# A nanobody interface with an MmcQ/YjbR family protein

## The starting design

The starting design was a 125-residue nanobody (VHH) that sat against an MmcQ/YjbR family DNA-binding protein from *Galliscardovia ingluviei*, mainly through CDR2 and CDR3. All structures and changes in binding were computed, not measured. Residues are numbered sequentially along each chain, without an antibody numbering scheme.

Target sequence (possibly a single domain): MDFIALAKQIAQELPAAEIYPFADRWDAARVREKWFALFTEHQGNAIINLKADPADAKLLCETYEGITPGYHMNKKHWISVYAHKDVNDQLLRELIIDSYLNVVASLPKAMQPVHPERFARESSSPQSVL

Starting nanobody: DVQLVESGGGLVQPGGSLRLSCAASGRTVSDYNMGWFRQAPGKEREFVVAILADGYTVDAVSLEGRFTISRDNAKNTVYLQINSLRPEDTAVYYCASGDPDLDLGILQPDGVDYWGQGTLVTVSS

Predicted starting complex, target first:
């Protein structure tokens, strides 16, 4: 399964998540009409844009060669994830789930498909670094 | 006190072309994300095309390249060129402006800070 296909599979499995083509050569995953992941390709390189808190985004970009500030996204709140040895499948899953929960937490409570803190606890043990 | 004023709408024949203008004040069009949305009768407002502050353009997948955004920084104006017009292009067209820090976020209505009042394009059937 290629890098983009795995990322889309992870995103599609999240409650109330929907993937759609929002623009030419761009797909997005959304929850309650808010983006939590964008998918594109540039010069043959697959790119997954994910939301992260500014401190986490800075730390991730400094820690991983496969993570950079967001491609055509707000660099403070978005990162770009590439296929790279230092980005394994577990990290990719955690980053996608964290982006999703970041967006869910910003929704009015009545619109939240899950309780974000409970969902994080039930899906895996929280990672303090993120 | 940002204002976006669209002009250039009107009645056109199928297969024709039209250029819409959006004159901006209170924002420099090259410093912000600028875009066009449209709303057909009885439908929700939908994204058409955008130009980001850095000059990157992006268009809706369904428009088949018939819609082109450009800007004239000297006139502080954004244009929408619509070619090969079809009856389904009949709509009110809205100019939109968004925070450059949101980049592609302007493609979503909640990423838009300011809307114009709209200009009607009618394509005869």
């Amino acid at each position: 399964m290629d890098f983009i296909a795995l990322a889309k599979q992870i995103a599609q499995e999240l409650p109330a998540a929907e993937i759609y083509p929002f623009a030419d050569r761009w797909d997005a995953a959304r929850v309650r009409e808010k983006w939590f992941a964008l998918f594109t390709e540039h010069q043959g390189n697959a790119i997954i844009n994910l939301k992260a808190d500014p401190a986490d985004a800075k730390l991730l970009c400094e820690t991983y060669e496969g993570i950079t500030p967001g491609y055509h996204m707000n660099k403070k709140h978005w990162i770009s994830v590439y296929a790279h040895k230092d980005v394994n499948d577990q990290l990719l899953r955690e980053l996608i789930i964290d982006s999703y929960l970041n967006v869910v937490a910003s929704l009015p409570k009545a619109m939240q498909p899950v309780h974000p803190e409970r969902f994080a606890r039930e899906s895996s043990s929280p990672q303090s670094v993120l | 006190d940002v204002q976006l004023v669209e002009s250039g709408g009107g009645l056109v024949q199928p297969g024709g072309s039209l250029r819409l203008s959006c004159a901006a004040s209170g924002r420099t069009v090259s410093d912000y994300n600028m875009g066009w949305f449209r709303q057909a009768p009885g439908k929700e407002r939908e994204f058409v095309v955008a130009i980001l502050a850095d000059g990157y353009t992006v268009d809706a997948v369904s428009l088949e390249g018939r819609f082109t955004i450009s800007r004239d920084n000297a006139k502080n104006t954004v244009y929408l060129q619509i070619n090969s017009l079809r009856p389904e292009d009949t709509a009110v067209y809205y100019c939109a402006s968004g925070d450059p820090d949101l980049d592609l976020g302007i493609l979503q209505p909640d990423g838009v800070d300011y809307w114009g009042q709209g200009t009607l394009v009618t394509v005869s059937s």

In CDR2, Leu52 and Tyr56 lay against target His72, and Tyr56 hydrogen-bonded to target Trp26. Binder Asp59 formed a backbone hydrogen bond with target Asp24, bringing like charges close, while framework Val61 covered target Pro21 and Ala23.

In CDR3, Asp101, Asp103 and Leu104 engaged the target's His72–Asn74 loop, with Leu104 also reaching Trp26. Binder Leu107 and Gln108 rested on target Trp35, Leu107 also met Phe22, and binder Asp110 formed a salt bridge with target Lys34.

## CDR2 and the aromatic face

The first variant carried D54V and was predicted to bind more loosely than the starting design. Binder Asp54 had only grazed target His72, yet with valine the complex could not be placed reliably. So light a contact did not explain the loss.

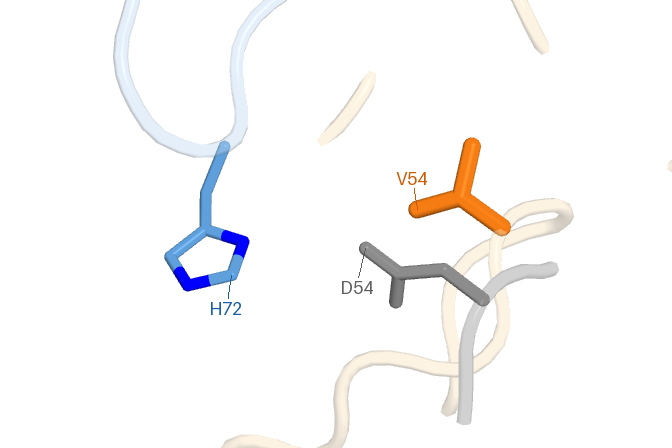
D54V near target His72, with the old side chain in gray, the new one in orange and target residues in blue. Only one of the repeated predictions is pictured each time, with dashes for its possible hydrogen bonds; the description keeps to bonds found in a majority of the models.

Given Q108L, the binder was expected to bind better, and this variant became the current lead. In CDR3, Leu108 gave up the glutamine's hydrogen bond to the backbone of target Glu33 but stayed against Trp35, whose indole ring plausibly favored a nonpolar neighbor. The close approach of binder Asp59 to target Asp24 also disappeared and may have contributed.

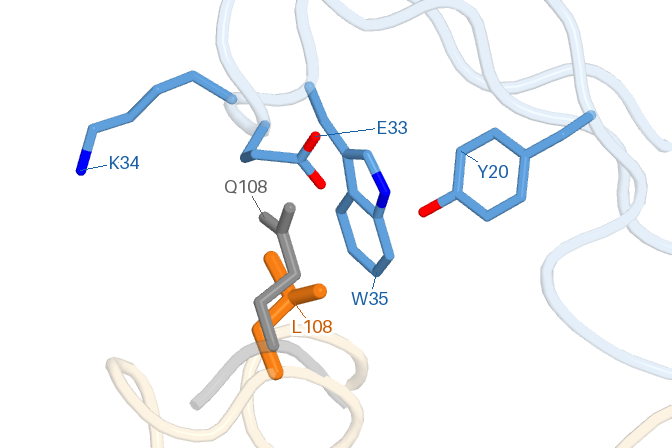
Q108L with target Tyr20, Glu33, Lys34 and Trp35.

Under Y56K, predicted binding was severely impaired. Binder Tyr56 had offered a hydrogen bond to target Trp26 and a ring to lie against His72. Lysine, flexible and charged, was probably a poor substitute for both, and no reliable pose emerged.

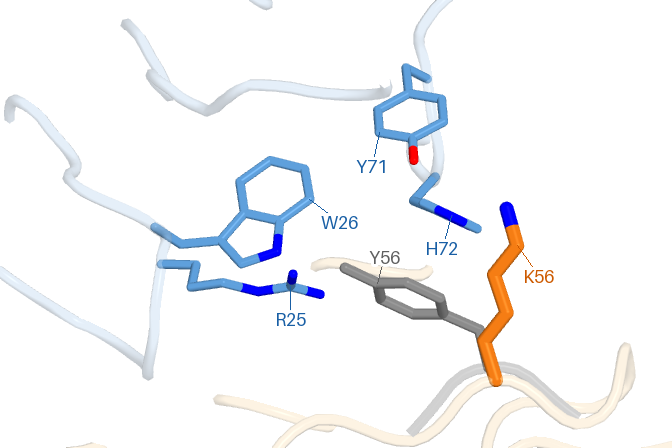
Y56K laid onto the earlier design's pose, with target Arg25, Trp26, Tyr71 and His72.

The L104F mutant looked like a large step backward in the model. Phe104 retained the leucine's contacts with target Trp26, His72 and Met73, including the backbone hydrogen bond to His72, and added Phe22 and Trp35. More contact thus did not mean a better fit, perhaps because the rigid ring crowded a site that leucine already filled.

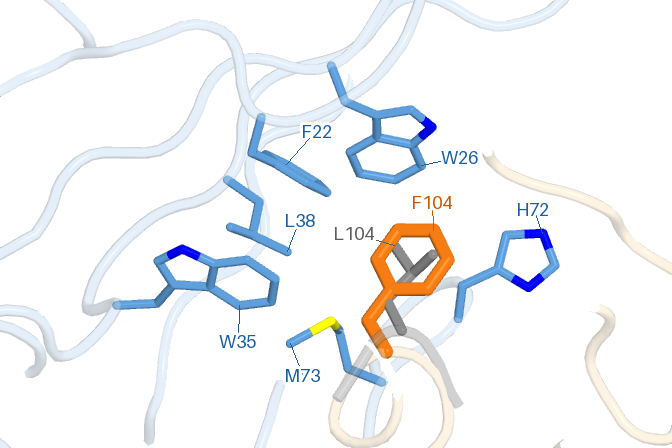
L104F among target Phe22, Trp26, Trp35, Leu38, His72 and Met73.

Y56D and V58I were evaluated together and gave a far looser predicted binder than the current lead, with an uncertain pose. Binder Val58 had only brushed target Ala23 and Trp26, whereas Tyr56 had bridged Trp26 and His72. Loss of the tyrosine was the likelier cause, given Y56K, although the mutations were not separated.

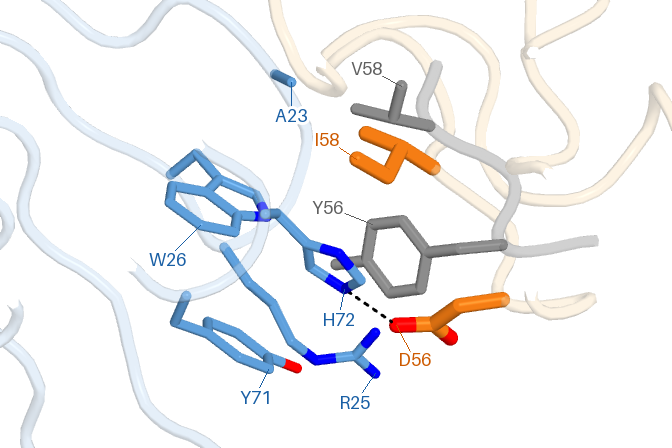
Y56D and V58I with target Ala23, Arg25, Trp26, Tyr71 and His72.

With D54Q and L107I, the binder was expected to bind much worse. Asp54 had sat at the edge of target His72 and Leu107 against Phe22, and the variant had no dependable pose. Removal of the aspartate, the β-branching of isoleucine or both could have been responsible.

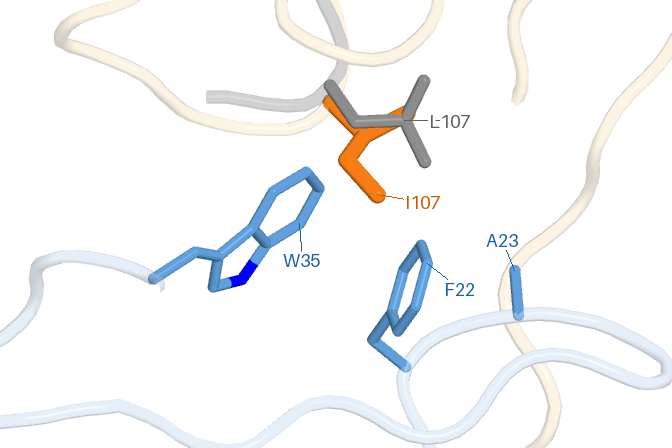
L107I with target Phe22, Ala23 and Trp35.

## CDR3 along the His72 loop and Trp35

Under D103G and L107A, predicted binding improved, and the double mutant became the current lead. Binder Asp103 had lain against target His72 and Met73, with a hydrogen bond to the Met73 backbone and a salt bridge to Lys75, while glycine kept only faint contact. Ala107 reached both Phe22 and Trp35, where leucine in the previous lead had met Phe22 alone. Smaller residues may have let CDR3 settle more comfortably, even though binder Asp59 again approached target Asp24. Neither mutation could be credited alone.

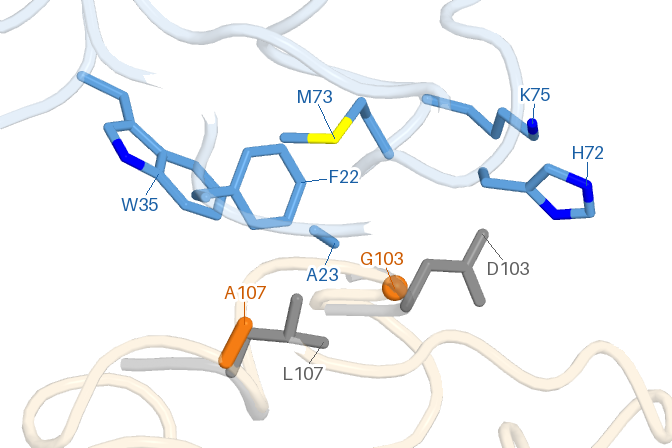
D103G and L107A with target Phe22, Ala23, Trp35, His72, Met73 and Lys75.

The G103T mutant appeared to be a step backward in predicted binding. Thr103 pressed against target His72 and Met73 and hydrogen-bonded to the backbone from His72 to Asn74, but binder Ala107 lost contact with Trp35. Gains at one end of the loop may have come at the expense of packing at the other.

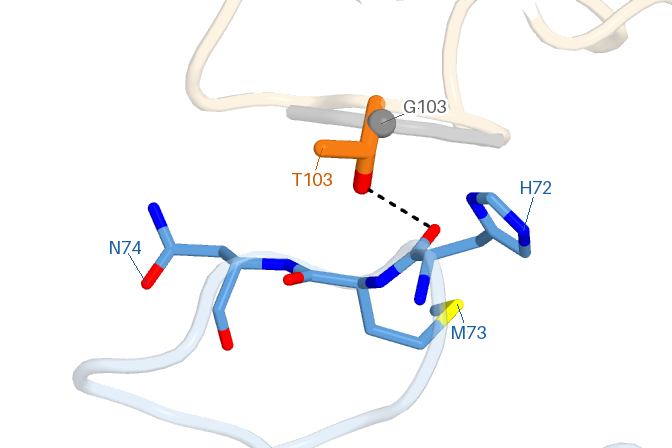
G103T with target His72, Met73 and Asn74.

The variant combining L102F and L104R was a far weaker predicted binder than the current lead and could not be positioned reliably. Binder Leu102 had only skimmed the His72 loop, while Leu104 had nestled among target Trp26, His72 and Met73. A long, charged arginine in that largely nonpolar site was the more plausible cause, though it was not tested alone.

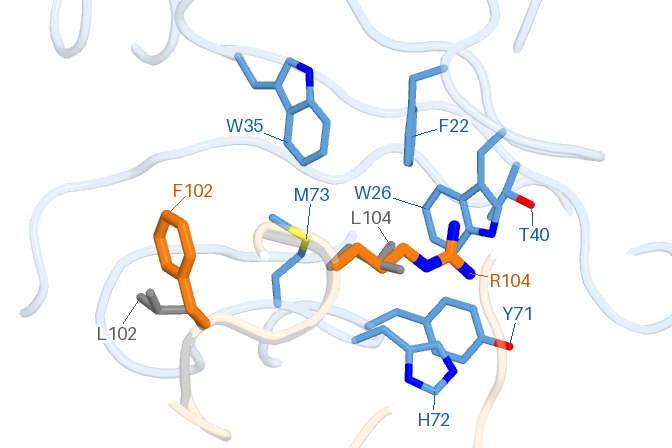
L104R and L102F laid onto the earlier design's pose, with target Phe22, Trp26, Trp35, Thr40, Tyr71, His72 and Met73.

Given A107R, the binder was expected to bind far worse. Ala107 had fitted against target Phe22 and Trp35, and arginine left no convincing pose. The space beside these rings probably could not accommodate its length and charge.

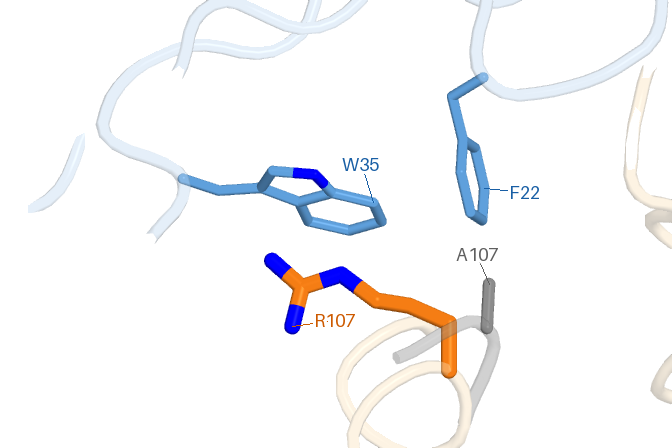
A107R with target Phe22 and Trp35.

Under G103D and D110Q, predicted binding was impaired. Binder Asp103 regained its contacts with target His72, Met73 and Lys75, while Gln110 exchanged the Lys34 salt bridge for a hydrogen bond to the Glu33 backbone. The result was consistent with a preference for glycine at 103, an acid at 110 or both.

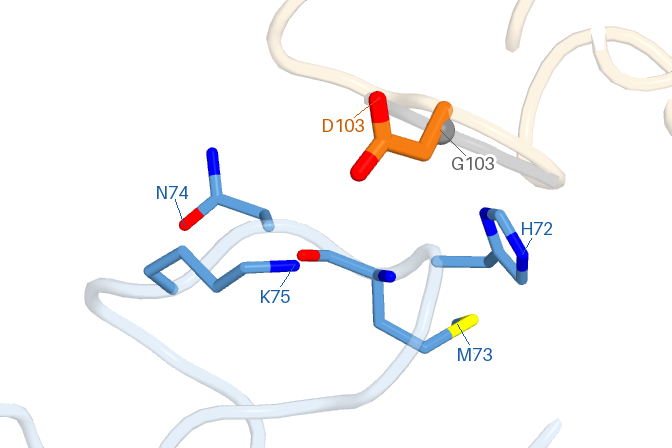
G103D with target His72, Met73, Asn74 and Lys75.

## Flanking positions in the CDRs

The L52G mutant looked like a setback in the model. Binder Leu52 had covered part of target His72, and glycine made no lasting contact with the target. The lost packing probably accounted for the decline, possibly together with a more flexible CDR2.

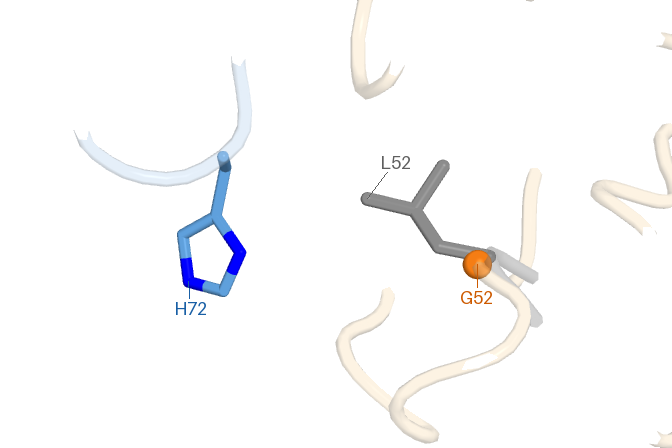
L52G beside target His72.

The variant carrying G105E was predicted to bind more tightly and became the current lead. Binder Gly105 had scarcely reached target Trp35, whereas Glu105 lay against both Trp35 and Trp78. No new salt bridge was seen, so the gain more likely came from the side chain filling space beside the two tryptophans.

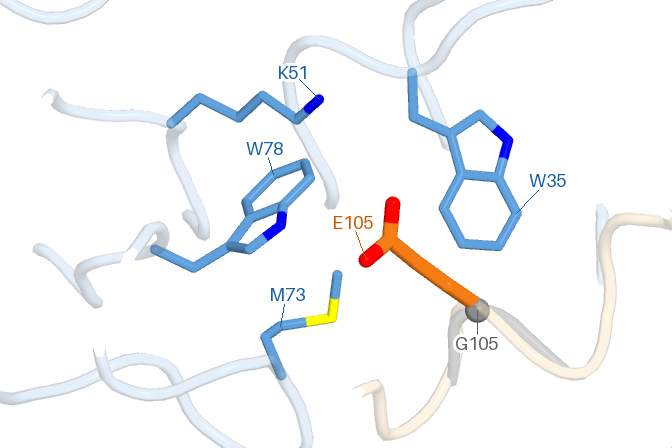
G105E with target Trp35, Lys51, Met73 and Trp78.

With L102K, the binder was expected to bind about as well as the current lead, which was retained. Leu102 had lightly touched target Met73 and Asn74, and lysine grazed only Asn74. This peripheral position evidently tolerated a charge.

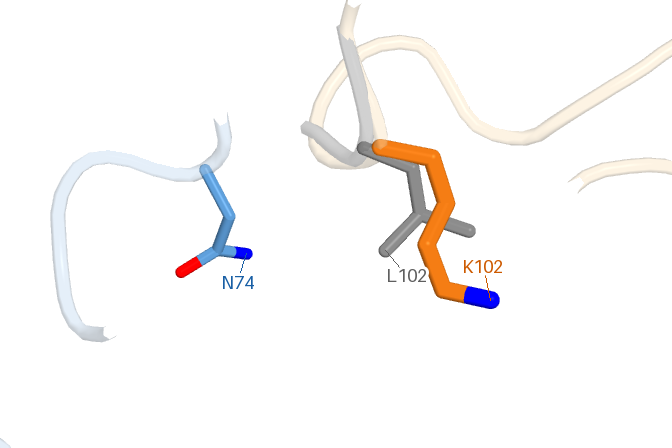
L102K near target Asn74.

Under T28A, predicted binding was preserved, and the mutation was not carried forward. Neither threonine nor alanine at this CDR1 position made sustained contact with the target.

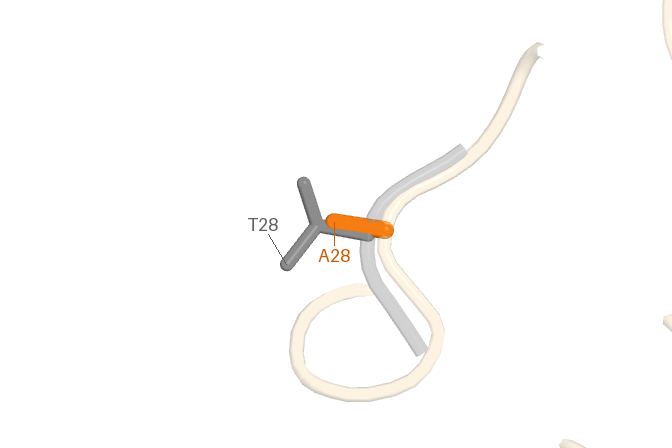
T28A, with no target residue close enough to be drawn.

Together, T28A and L102K also looked neutral in the model and were not adopted. Binder Ala28 remained off the interface and Lys102 only brushed target Asn74, as in the single mutants.

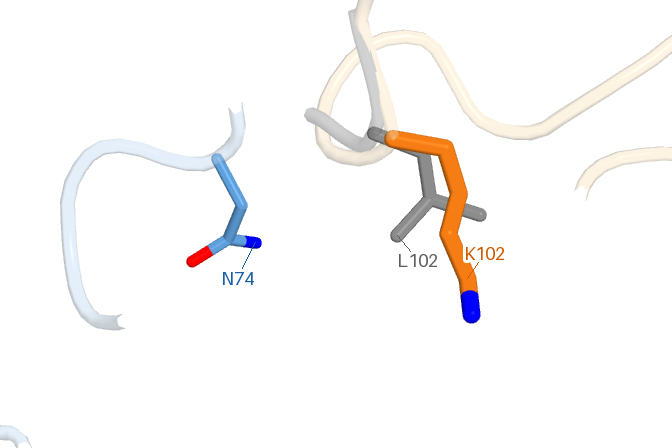
L102K near target Asn74, in the variant also carrying T28A.

The L52Y variant was a far looser predicted binder than the current lead. Despite its size, Tyr52 did not maintain the leucine's contact with target His72. Binder Tyr56 also lost its packing against Trp26, Glu105 shifted from Trp35 to Met73, and Leu104 picked up Phe22 and Trp35. These changes suggested that the bulky ring disturbed the seating of both loops.

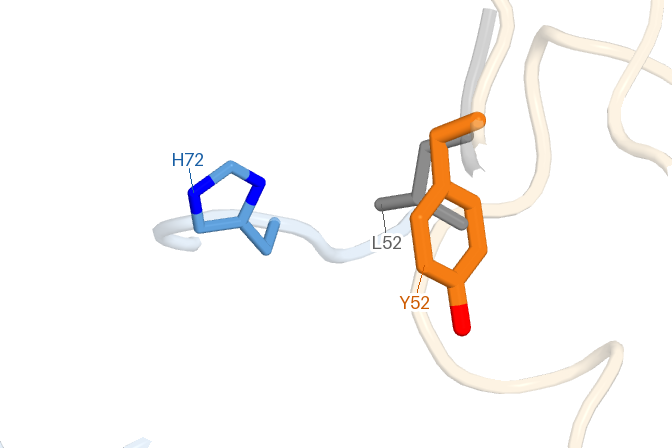
L52Y beside target His72.

Given G98A and P100K, the binder was expected to bind essentially no differently, and the current lead was kept. Neither CDR3 position engaged the target steadily before or after mutation.

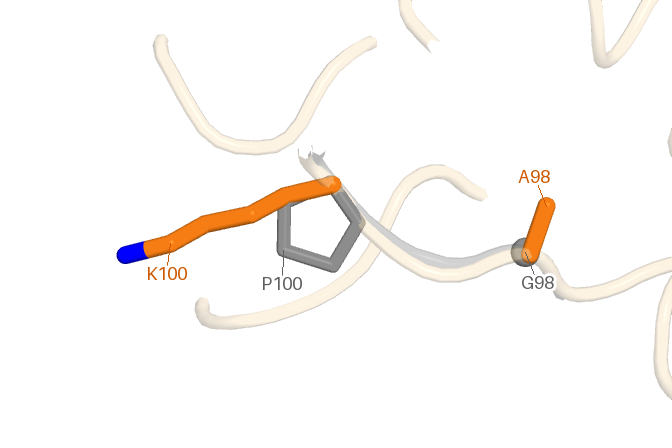
G98A and P100K, with no target residue close enough to be drawn.

## The resulting interface

The best design carried D103G, G105E, L107A and Q108L, all in CDR3. It was predicted to bind far better than the starting design, and its interface was modelled with confidence.

Final nanobody: DVQLVESGGGLVQPGGSLRLSCAASGRTVSDYNMGWFRQAPGKEREFVVAILADGYTVDAVSLEGRFTISRDNAKNTVYLQINSLRPEDTAVYYCASGDPDLGLEIALPDGVDYWGQGTLVTVSS

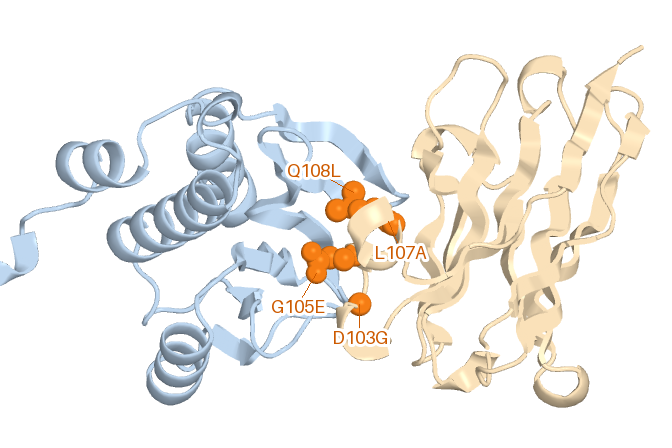
The final complex, with the target in pale blue, the binder in pale orange and side chains that differ from the start as orange spheres.

## What the target wants from a binder

The predictions favored side chains closely sized to the target's aromatic surface. Around target Trp26, His72 and Met73, the binder did best with leucine at 52, tyrosine at 56 and leucine at 104. Along target Phe22, Trp35 and Trp78, it did best with glutamate at 105, leucine at 108 and alanine at 107, the last introduced together with glycine at 103.

The best design also retained binder Asp110 opposite target Lys34, Val61 on Pro21 and Ala23, and the backbone hydrogen bonds of Asp59 and Asp101, although none was tested in isolation. Binder Asp54 appeared worth keeping despite its marginal contact, while positions 28, 98, 100 and 102 tolerated the mutations in the neutral variants.

The predictions disfavored aromatic rings at binder positions 52 and 104, glycine at 52, threonine at 103, and variants with a charged residue at 56, 104 or 107. Added contacts did not by themselves improve predicted binding, and a modest side chain that fitted was often preferable to a larger one that touched more.